# Mutating a nanobody against a Fusibacter cAMP-binding protein

Target, a cAMP-binding protein from Fusibacter (possibly a single domain): MNDALRKIGSVVQFKQDDIIFFEGEPGDAIYILLSGSVIACRTSDIDGRMIVLATLNTGAVFGEMAVIHEHKRSATIIAQAPILALRIDKANFGQFIMLEPKYAINMLKTLAGRIECTRSRCGEKGC

Starting nanobody, numbered sequentially along the chain: QVQLQESGGGLVQAGGSLRLSCAASGNISSANKMGWYRQAPGKEREFVAAIHKEDRTTYADSVKGRFTISRDNAKNTVYLQMNSLKPEDTAVYYCASVLVLYWGQGTQVTVSS

Predicted structure:
Amino acid sequence: MNDALRKIGSVVQFKQDDIIFFEGEPGDAIYILLSGSVIACRTSDIDGRMIVLATLNTGAVFGEMAVIHEHKRSATIIAQAPILALRIDKANFGQFIMLEPKYAINMLKTLAGRIECTRSRCGEKGC
Amino acid sequence: QVQLQESGGGLVQAGGSLRLSCAASGNISSANKMGWYRQAPGKEREFVAAIHKEDRTTYADSVKGRFTISRDNAKNTVYLQMNSLKPEDTAVYYCASVLVLYWGQGTQVTVSS
């Protein structure tokens, strides 16, 4: 991990099954997964069951949507194993992008994929 | 497996207070985070408040300063103290934990003007 990143963030630990944040919670930080895996999920409004949206592995950035758009958390994030993550306060988001542009490019690719999926659902079945 | 049971709802006039309880059948002290959601008629479910096992709390902007989440690990219970209630707070309130990400019956809170 880049030593400059350690100056703008804090390493945090979570145990298996810990919730990093709930869907809908105000977001004030992004996370970089340093080890382990997490799931992104939401709770169905119909029956209350968990809907898994994605599994994220080492190197993934999560929590970025609430910081980029200053919106609420779009998903609940749950540790699937013991994890380490770098927590970067939203005030340091600009500095993070400057230090690690590869993460910015990956976030752009992810967002572009979501846009293409949304267009497909508007004009066709599912994604 | 943890089961959650909400209680403490009811009818209250605007400006009043209620305290909701969420009794857990499992050991809630091992969960790092517990939360409350609500769903008003015709609206999507929304986040209300959460408490971490280190007692750090977060709140939706709409309730911050009026609602307080707390827990009593000896009673295996999470509480939501709701003060200065408004008609906009009318909803079914649900508690949630990492091990039970589904809705039970919830508890109805109705705030009359």
């Amino acid at each position: 991990m880049n030593d400059a990143l350690r100056k703008i963030g804090s390493v945090v630990q979570f145990k298996q099954d810990d919730i990093i944040f709930f869907e809908g919670e105000p977001g004030d930080a992004i996370y970089i997964l340093l080890s382990g895996s997490v799931i992104a999920c939401r709770t169905s409004d119909i029956d209350g069951r968990m809907i898994v949206l994605a599994t994220l592995n080492t190197g993934a950035v999560f929590g970025e949507m609430a910081v980029i758009h200053e919106h609420k958390r779009s998903a609940t994030i749950i540790a699937q194993a013991p994890i380490l993550a770098l927590r970067i306060d939203k005030a340091n988001f600009g500095q993070f992008i400057m230090l690690e542009p590869k993460y910015a490019i990956n976030m752009l690719k992810t967002l572009a994929g979501r846009i293409e999926c949304t267009r497909s659902r508007c004009g066709e079945k599912g994604c | 497996q943890v089961q959650l049971q909400e209680s403490g709802g009811g009818l209250v006039q605007a400006g009043g207070s209620l305290r909701l309880s969420c009794a857990a059948s499992g050991n809630i002290s091992s969960a790092n985070k517990m939360g409350w959601y609500r769903q008003a008629p015709g609206k999507e479910r929304e986040f209300v408040a959460a408490i971490h096992k280190e007692d750090r709390t977060t709140y939706a902007d709409s309730v911050k300063g009026r609602f307080t989440i707390s827990r009593d690990n000896a009673k295996n219970t999470v509480y939501l103290q709701m003060n200065s209630l408004k008609p906009e707070d009318t909803a079914v309130y649900y508690c949630a934990s990492v091990l039970v990400l589904y809705w039970g019956q919830g508890t109805q809170v109705t705030v009359s003007s």

All structures and changes in binding were computed, not measured.

## Round 1: N32I/L101V

The binder's N32, in CDR1, lay against target D18 and I19 and hydrogen-bonded to the I19 backbone. L101, in CDR3, grazed target T43. Our calculations indicated that N32I/L101V strongly disfavored complex formation, and it was dropped. The variant could not be placed reliably on the target, and neither mutation could be blamed alone.

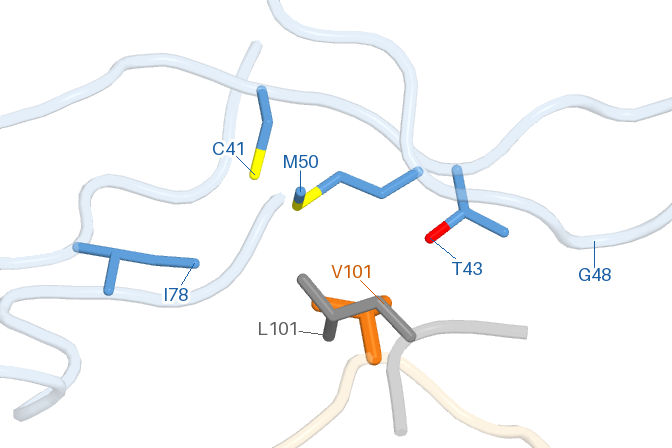
L101V near target T43, G48 and M50, with the old side chain gray, the new one orange and target residues blue. Each close-up shows one of several predicted models, with close polar atoms joined by dashes; a bond that most other predictions lack is treated as absent in the text.

## Round 2: N32V

Valine replaced the same asparagine beside target D18 and I19. In the prediction, the N32V mutant looked like a step backward. Its binding position was again uncertain. Valine's side chain cannot hydrogen-bond, and it probably made a poor neighbor for the target's aspartate.

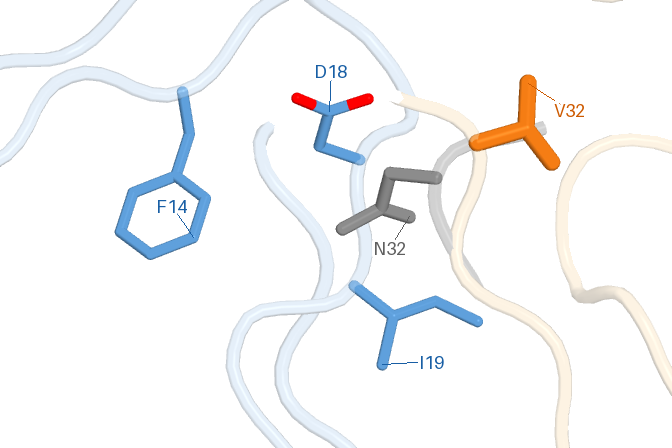
N32V with target F14, D18 and I19.

## Round 3: L101P

Proline replaced the CDR3 leucine that brushed target T43. The binder bearing L101P was predicted to outperform the running best, and took its place. P101 made only faint contact with target G48, too little to explain the gain. Proline restricts the backbone and may have steadied the loop.

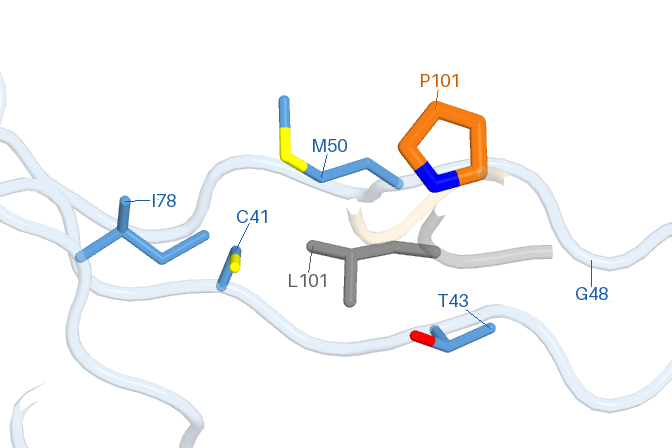
L101P with target T43, G48 and M50.

## Round 4: H52D

The binder's H52, in CDR2, had no lasting contact with the target. The computed effect of H52D was favorable for binding, and it was carried forward. D52 made no steady contact either, but the binder's A96 now met target F22. The benefit was presumably indirect, perhaps a better seating around that ring.

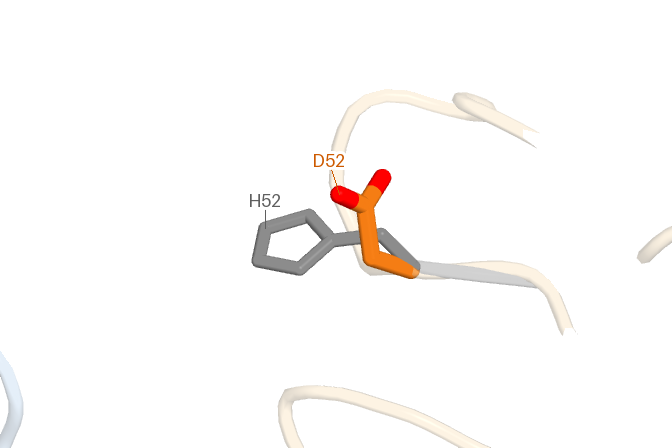
H52D, with no target residue close enough to draw.

## Round 5: S30R/K33Y

In CDR1, S30 skimmed target K15 and D18. K33 lay against target I19 and F22, hydrogen-bonded to the I20 backbone and formed a salt bridge with E25. When modeled, S30R/K33Y appeared to impair binding severely, and it was discarded. No dependable arrangement of the complex emerged. Losing the lysine, whose charge tyrosine cannot supply, was a plausible cause, although S30R may have contributed.

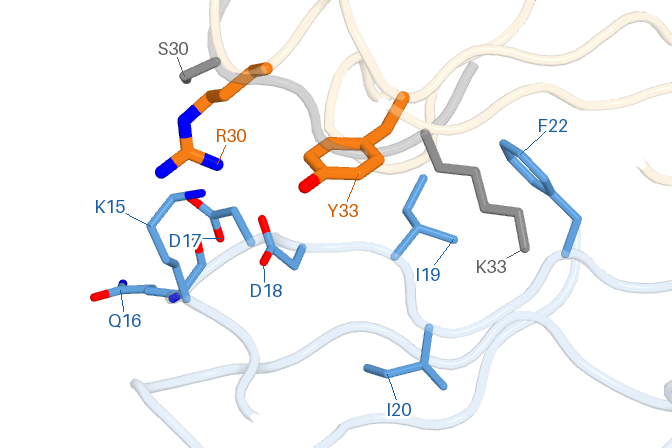
K33Y and S30R overlaid on the earlier design's pose, near target K15, D18, I19, I20 and F22.

## Round 6: N32V

N32V was retried with P101 and D52 in place, where N32 touched target D18 and bonded to the I19 backbone. It left the predicted hold on the target looser than that of the running best. V32 lost the hydrogen bond and only grazed D18. The binder's K53 gained a bond to the target Q13 backbone, while W103 lost contact with target G48. A nonpolar group again seemed ill suited to position 32.

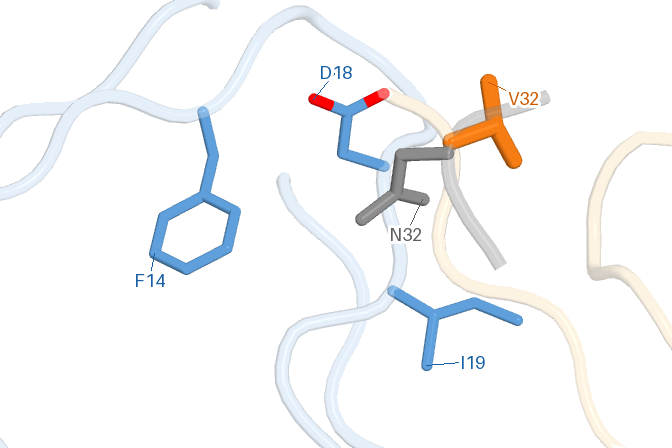
N32V beside target F14, D18 and I19.

## Round 7: Y59L/V100T

Y59, in CDR2, lightly touched target P26, and V100, in CDR3, had no steady partner. Our calculations indicated that Y59L/V100T was roughly neutral toward complex formation, so the running best stood. L59 still brushed P26 and T100 found no partner, suggesting that neither position contributed much in this design.

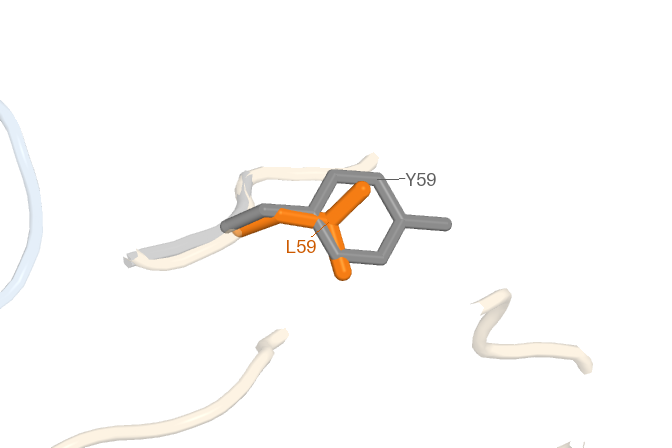
Y59L, with no target residue within drawing range.

## Round 8: N32R/S97L

N32 still engaged target D18 and the I19 backbone, while S97, in CDR3, grazed target I19. The N32R/S97L mutant looked like a wash in the prediction and was not kept. R32 traded the backbone bond for a salt bridge with D18, and L97 remained marginal. The binder's K33 gained target F21 and K53 bonded to the Q13 backbone. However, K33 and V98 both lost I19, V98 also lost target D17, and the binder's R56 approached the like-charged target R87. Gains and losses may have canceled.

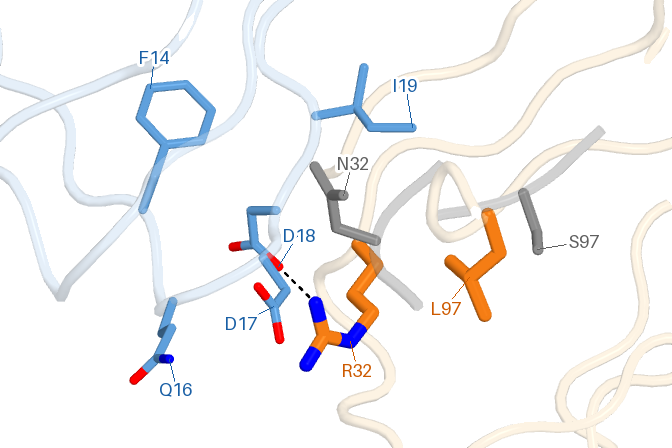
N32R and S97L with target D17, D18 and I19.

## Round 9: T58R

T58, in CDR2, rested against target E25 and hydrogen-bonded to it. The binder bearing T58R was predicted to underperform the running best. R58 formed salt bridges with target E25 and D28, but also came close to target R87. Repulsion there, or the loss of threonine's compact fit, may have outweighed the new pairings.

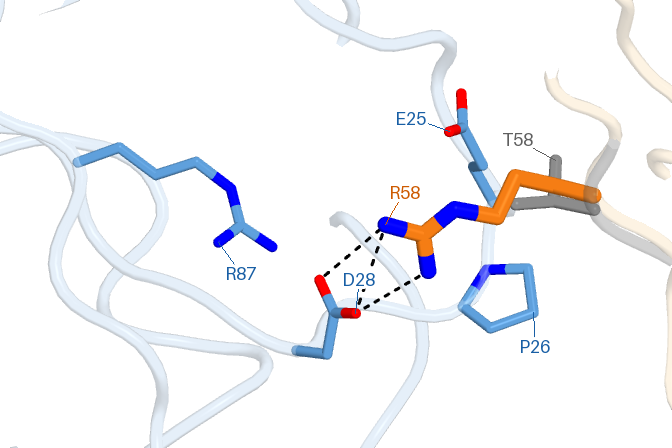
T58R with target E25, P26, D28 and R87.

## Round 10: E54N

E54, in CDR2, had no consistent contact with the target. The computed effect of E54N was about neutral for binding, and it was left out. N54 made no steady contact either, and the binder's V98 lost target D17. The charge at position 54 apparently mattered little.

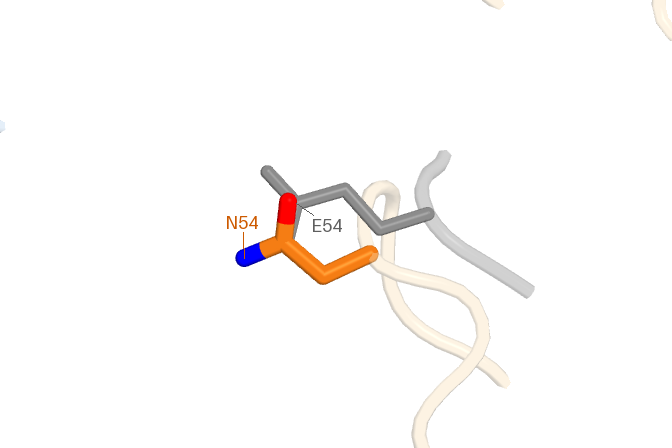
E54N, with no target residue near enough to show.

## Round 11: N32T/V98R

N32 lay by target D18 and bonded to the I19 backbone, and V98, in CDR3, leaned on target D17 and I19. When modeled, N32T/V98R appeared to enhance binding, and it became the running best. T32 only brushed D18, while R98 formed a salt bridge with it and hydrogen-bonded to the target Q16 backbone. The binder's K53 gained target F14 and the Q13 backbone, though R56 neared target R87.

Arginine plausibly suited this acidic loop better than valine, but the two mutations were not separated. Threonine is shaped like valine and also gave up the I19 bond, so polarity may have mattered more at position 32 than that particular bond.

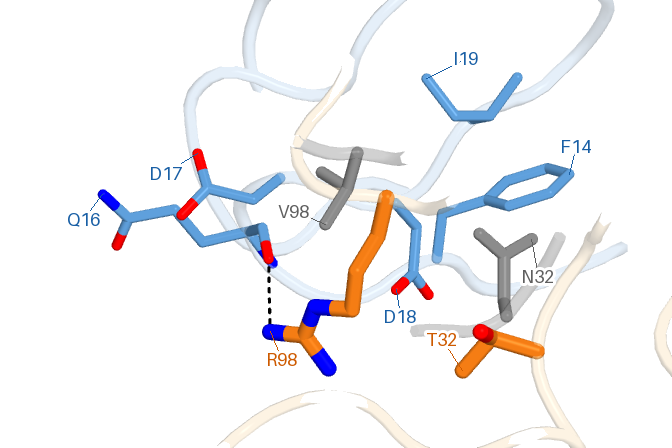
V98R and N32T with target Q16, D17, D18 and I19.

## Round 12: G35I

The binder's G35, in CDR1, just reached target F22. G35I left the predicted hold on the target far looser than that of the running best. I35 pressed against F22, but the framework residues Y37 and F47 lost that ring, and Y37 lost its bond to the target E23 backbone. New contacts from L99 to target M50 and I78, and from K33 to the I20 backbone, did not compensate. Isoleucine probably filled space that F22 needed.

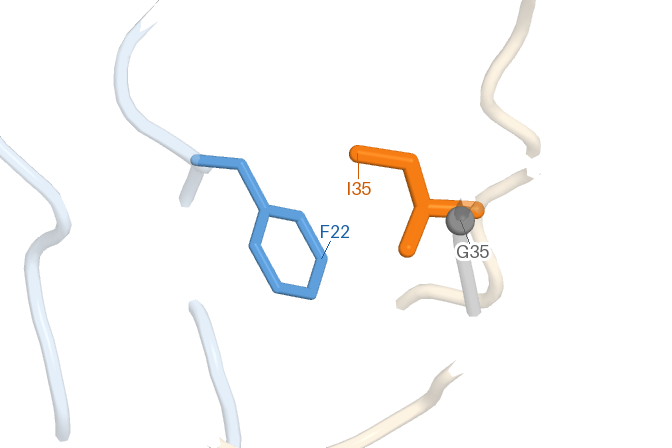
G35I with target F22.

## Round 13: A31G/M34V

In CDR1, A31 had no stable contact and M34 grazed target F22. Our calculations indicated that A31G/M34V disfavored complex formation, and it was dropped. G31 brushed target D18, V34 still grazed F22, and the binder's K33 bonded to the target I20 backbone. These contacts did not explain the decline. Position 34 usually faces a nanobody's core, so either altered internal packing or glycine's flexibility could have unsettled the loop.

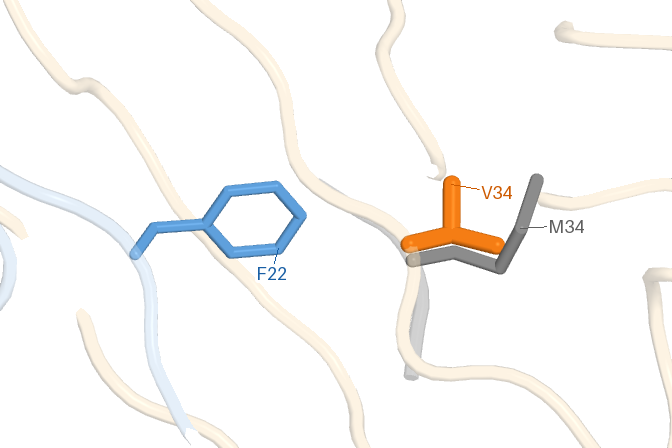
M34V with target F22.

## Round 14: G35N

The glycine beside target F22 was next replaced with asparagine. In the prediction, the G35N mutant looked like a large step backward. N35 contacted F22, while the binder's F47 and A96 lost it, and R98 picked up target I19. Polar and nonpolar replacements had both fared badly, which pointed to bulk as the problem.

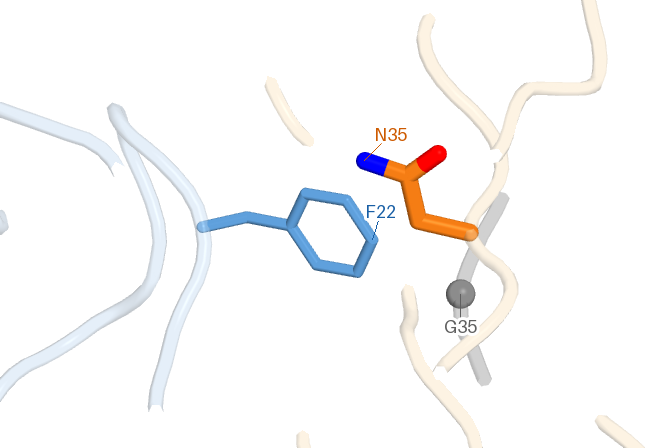
G35N with target F22.

## Round 15: S97V

The binder's S97 now lightly touched target I19 and F22. The binder bearing S97V was predicted to underperform the running best. V97 grazed only I19, and neighboring R98 lost its salt bridge with target D18. Because leucine had been tolerated here alongside N32R, size alone was an unlikely cause. Valine's branching next to the backbone may have shifted CDR3.

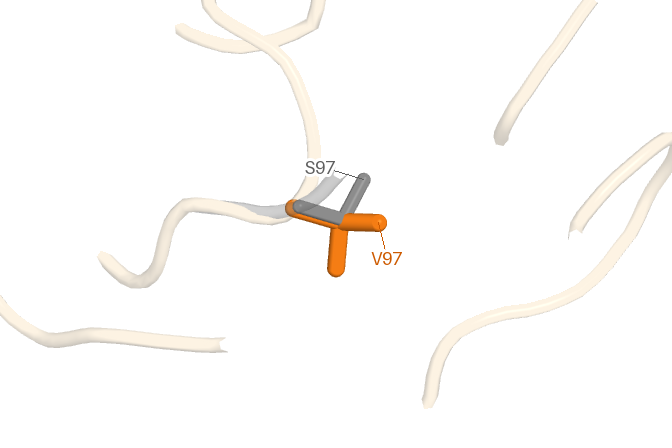
S97V, with no target residue close enough to draw.

## Round 16: V100A

The binder's V100 by now lay against target I19 and F22. The computed effect of V100A was about neutral for binding, so valine stayed. A100 touched target M50 instead, perhaps trading one nonpolar contact for another. R98 again lost its salt bridge with target D18, this time without a clear penalty, so that bridge alone probably did not explain rounds 11 or 15.

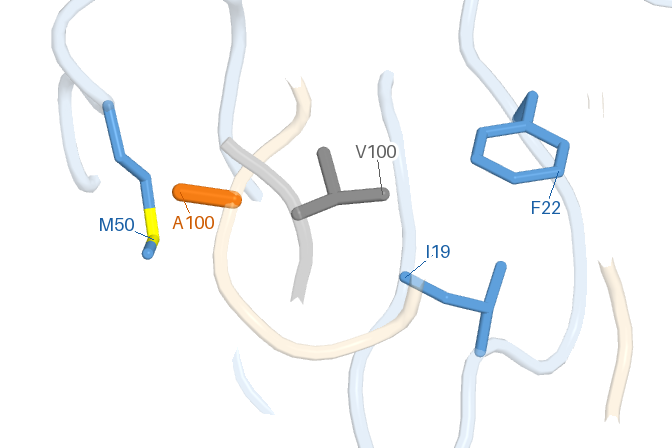
V100A with target I19, F22 and M50.

## What this target wants from a binder

The best design came from round 11 and carried N32T/H52D/V98R/L101P. It was predicted to bind far better than the starting nanobody, with moderate confidence in the modeled interface.

Final sequence: QVQLQESGGGLVQAGGSLRLSCAASGNISSATKMGWYRQAPGKEREFVAAIDKEDRTTYADSVKGRFTISRDNAKNTVYLQMNSLKPEDTAVYYCASRLVPYWGQGTQVTVSS

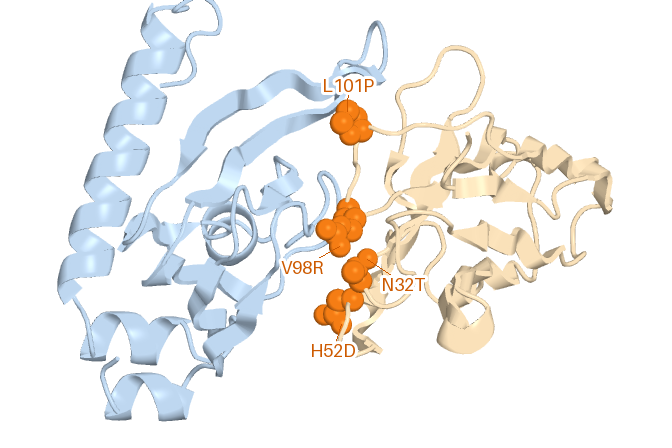
The whole final complex, with the target pale blue, the binder pale orange and side chains that differ from the start as orange spheres.

The predictions favored a roomy pocket for target F22, lined by the binder's K33, Y37, F47, A50, A96 and V100, with glycine at 35 leaving space. Aromatic framework residues extended the interface: Y37 bonded to the target E23 backbone, F47 covered target G24 through P26, and W103 met target T43 and G48.

Around that pocket, they favored lysine at 33 and a small hydroxyl side chain at 58, both engaging target E25. Near target D18, the preferred combination was a polar residue at 32 with arginine at 98. Proline at 101 and aspartate at 52 also helped, probably indirectly, while positions 54, 59 and 100 tolerated the changes tried.

The predictions argued against added bulk at 35, valine at 32 or 97, arginine at 58 near target R87, and the paired CDR1 changes S30R/K33Y and A31G/M34V. A new contact or salt bridge was not enough in itself to improve predicted binding, especially when it displaced the residues around target F22.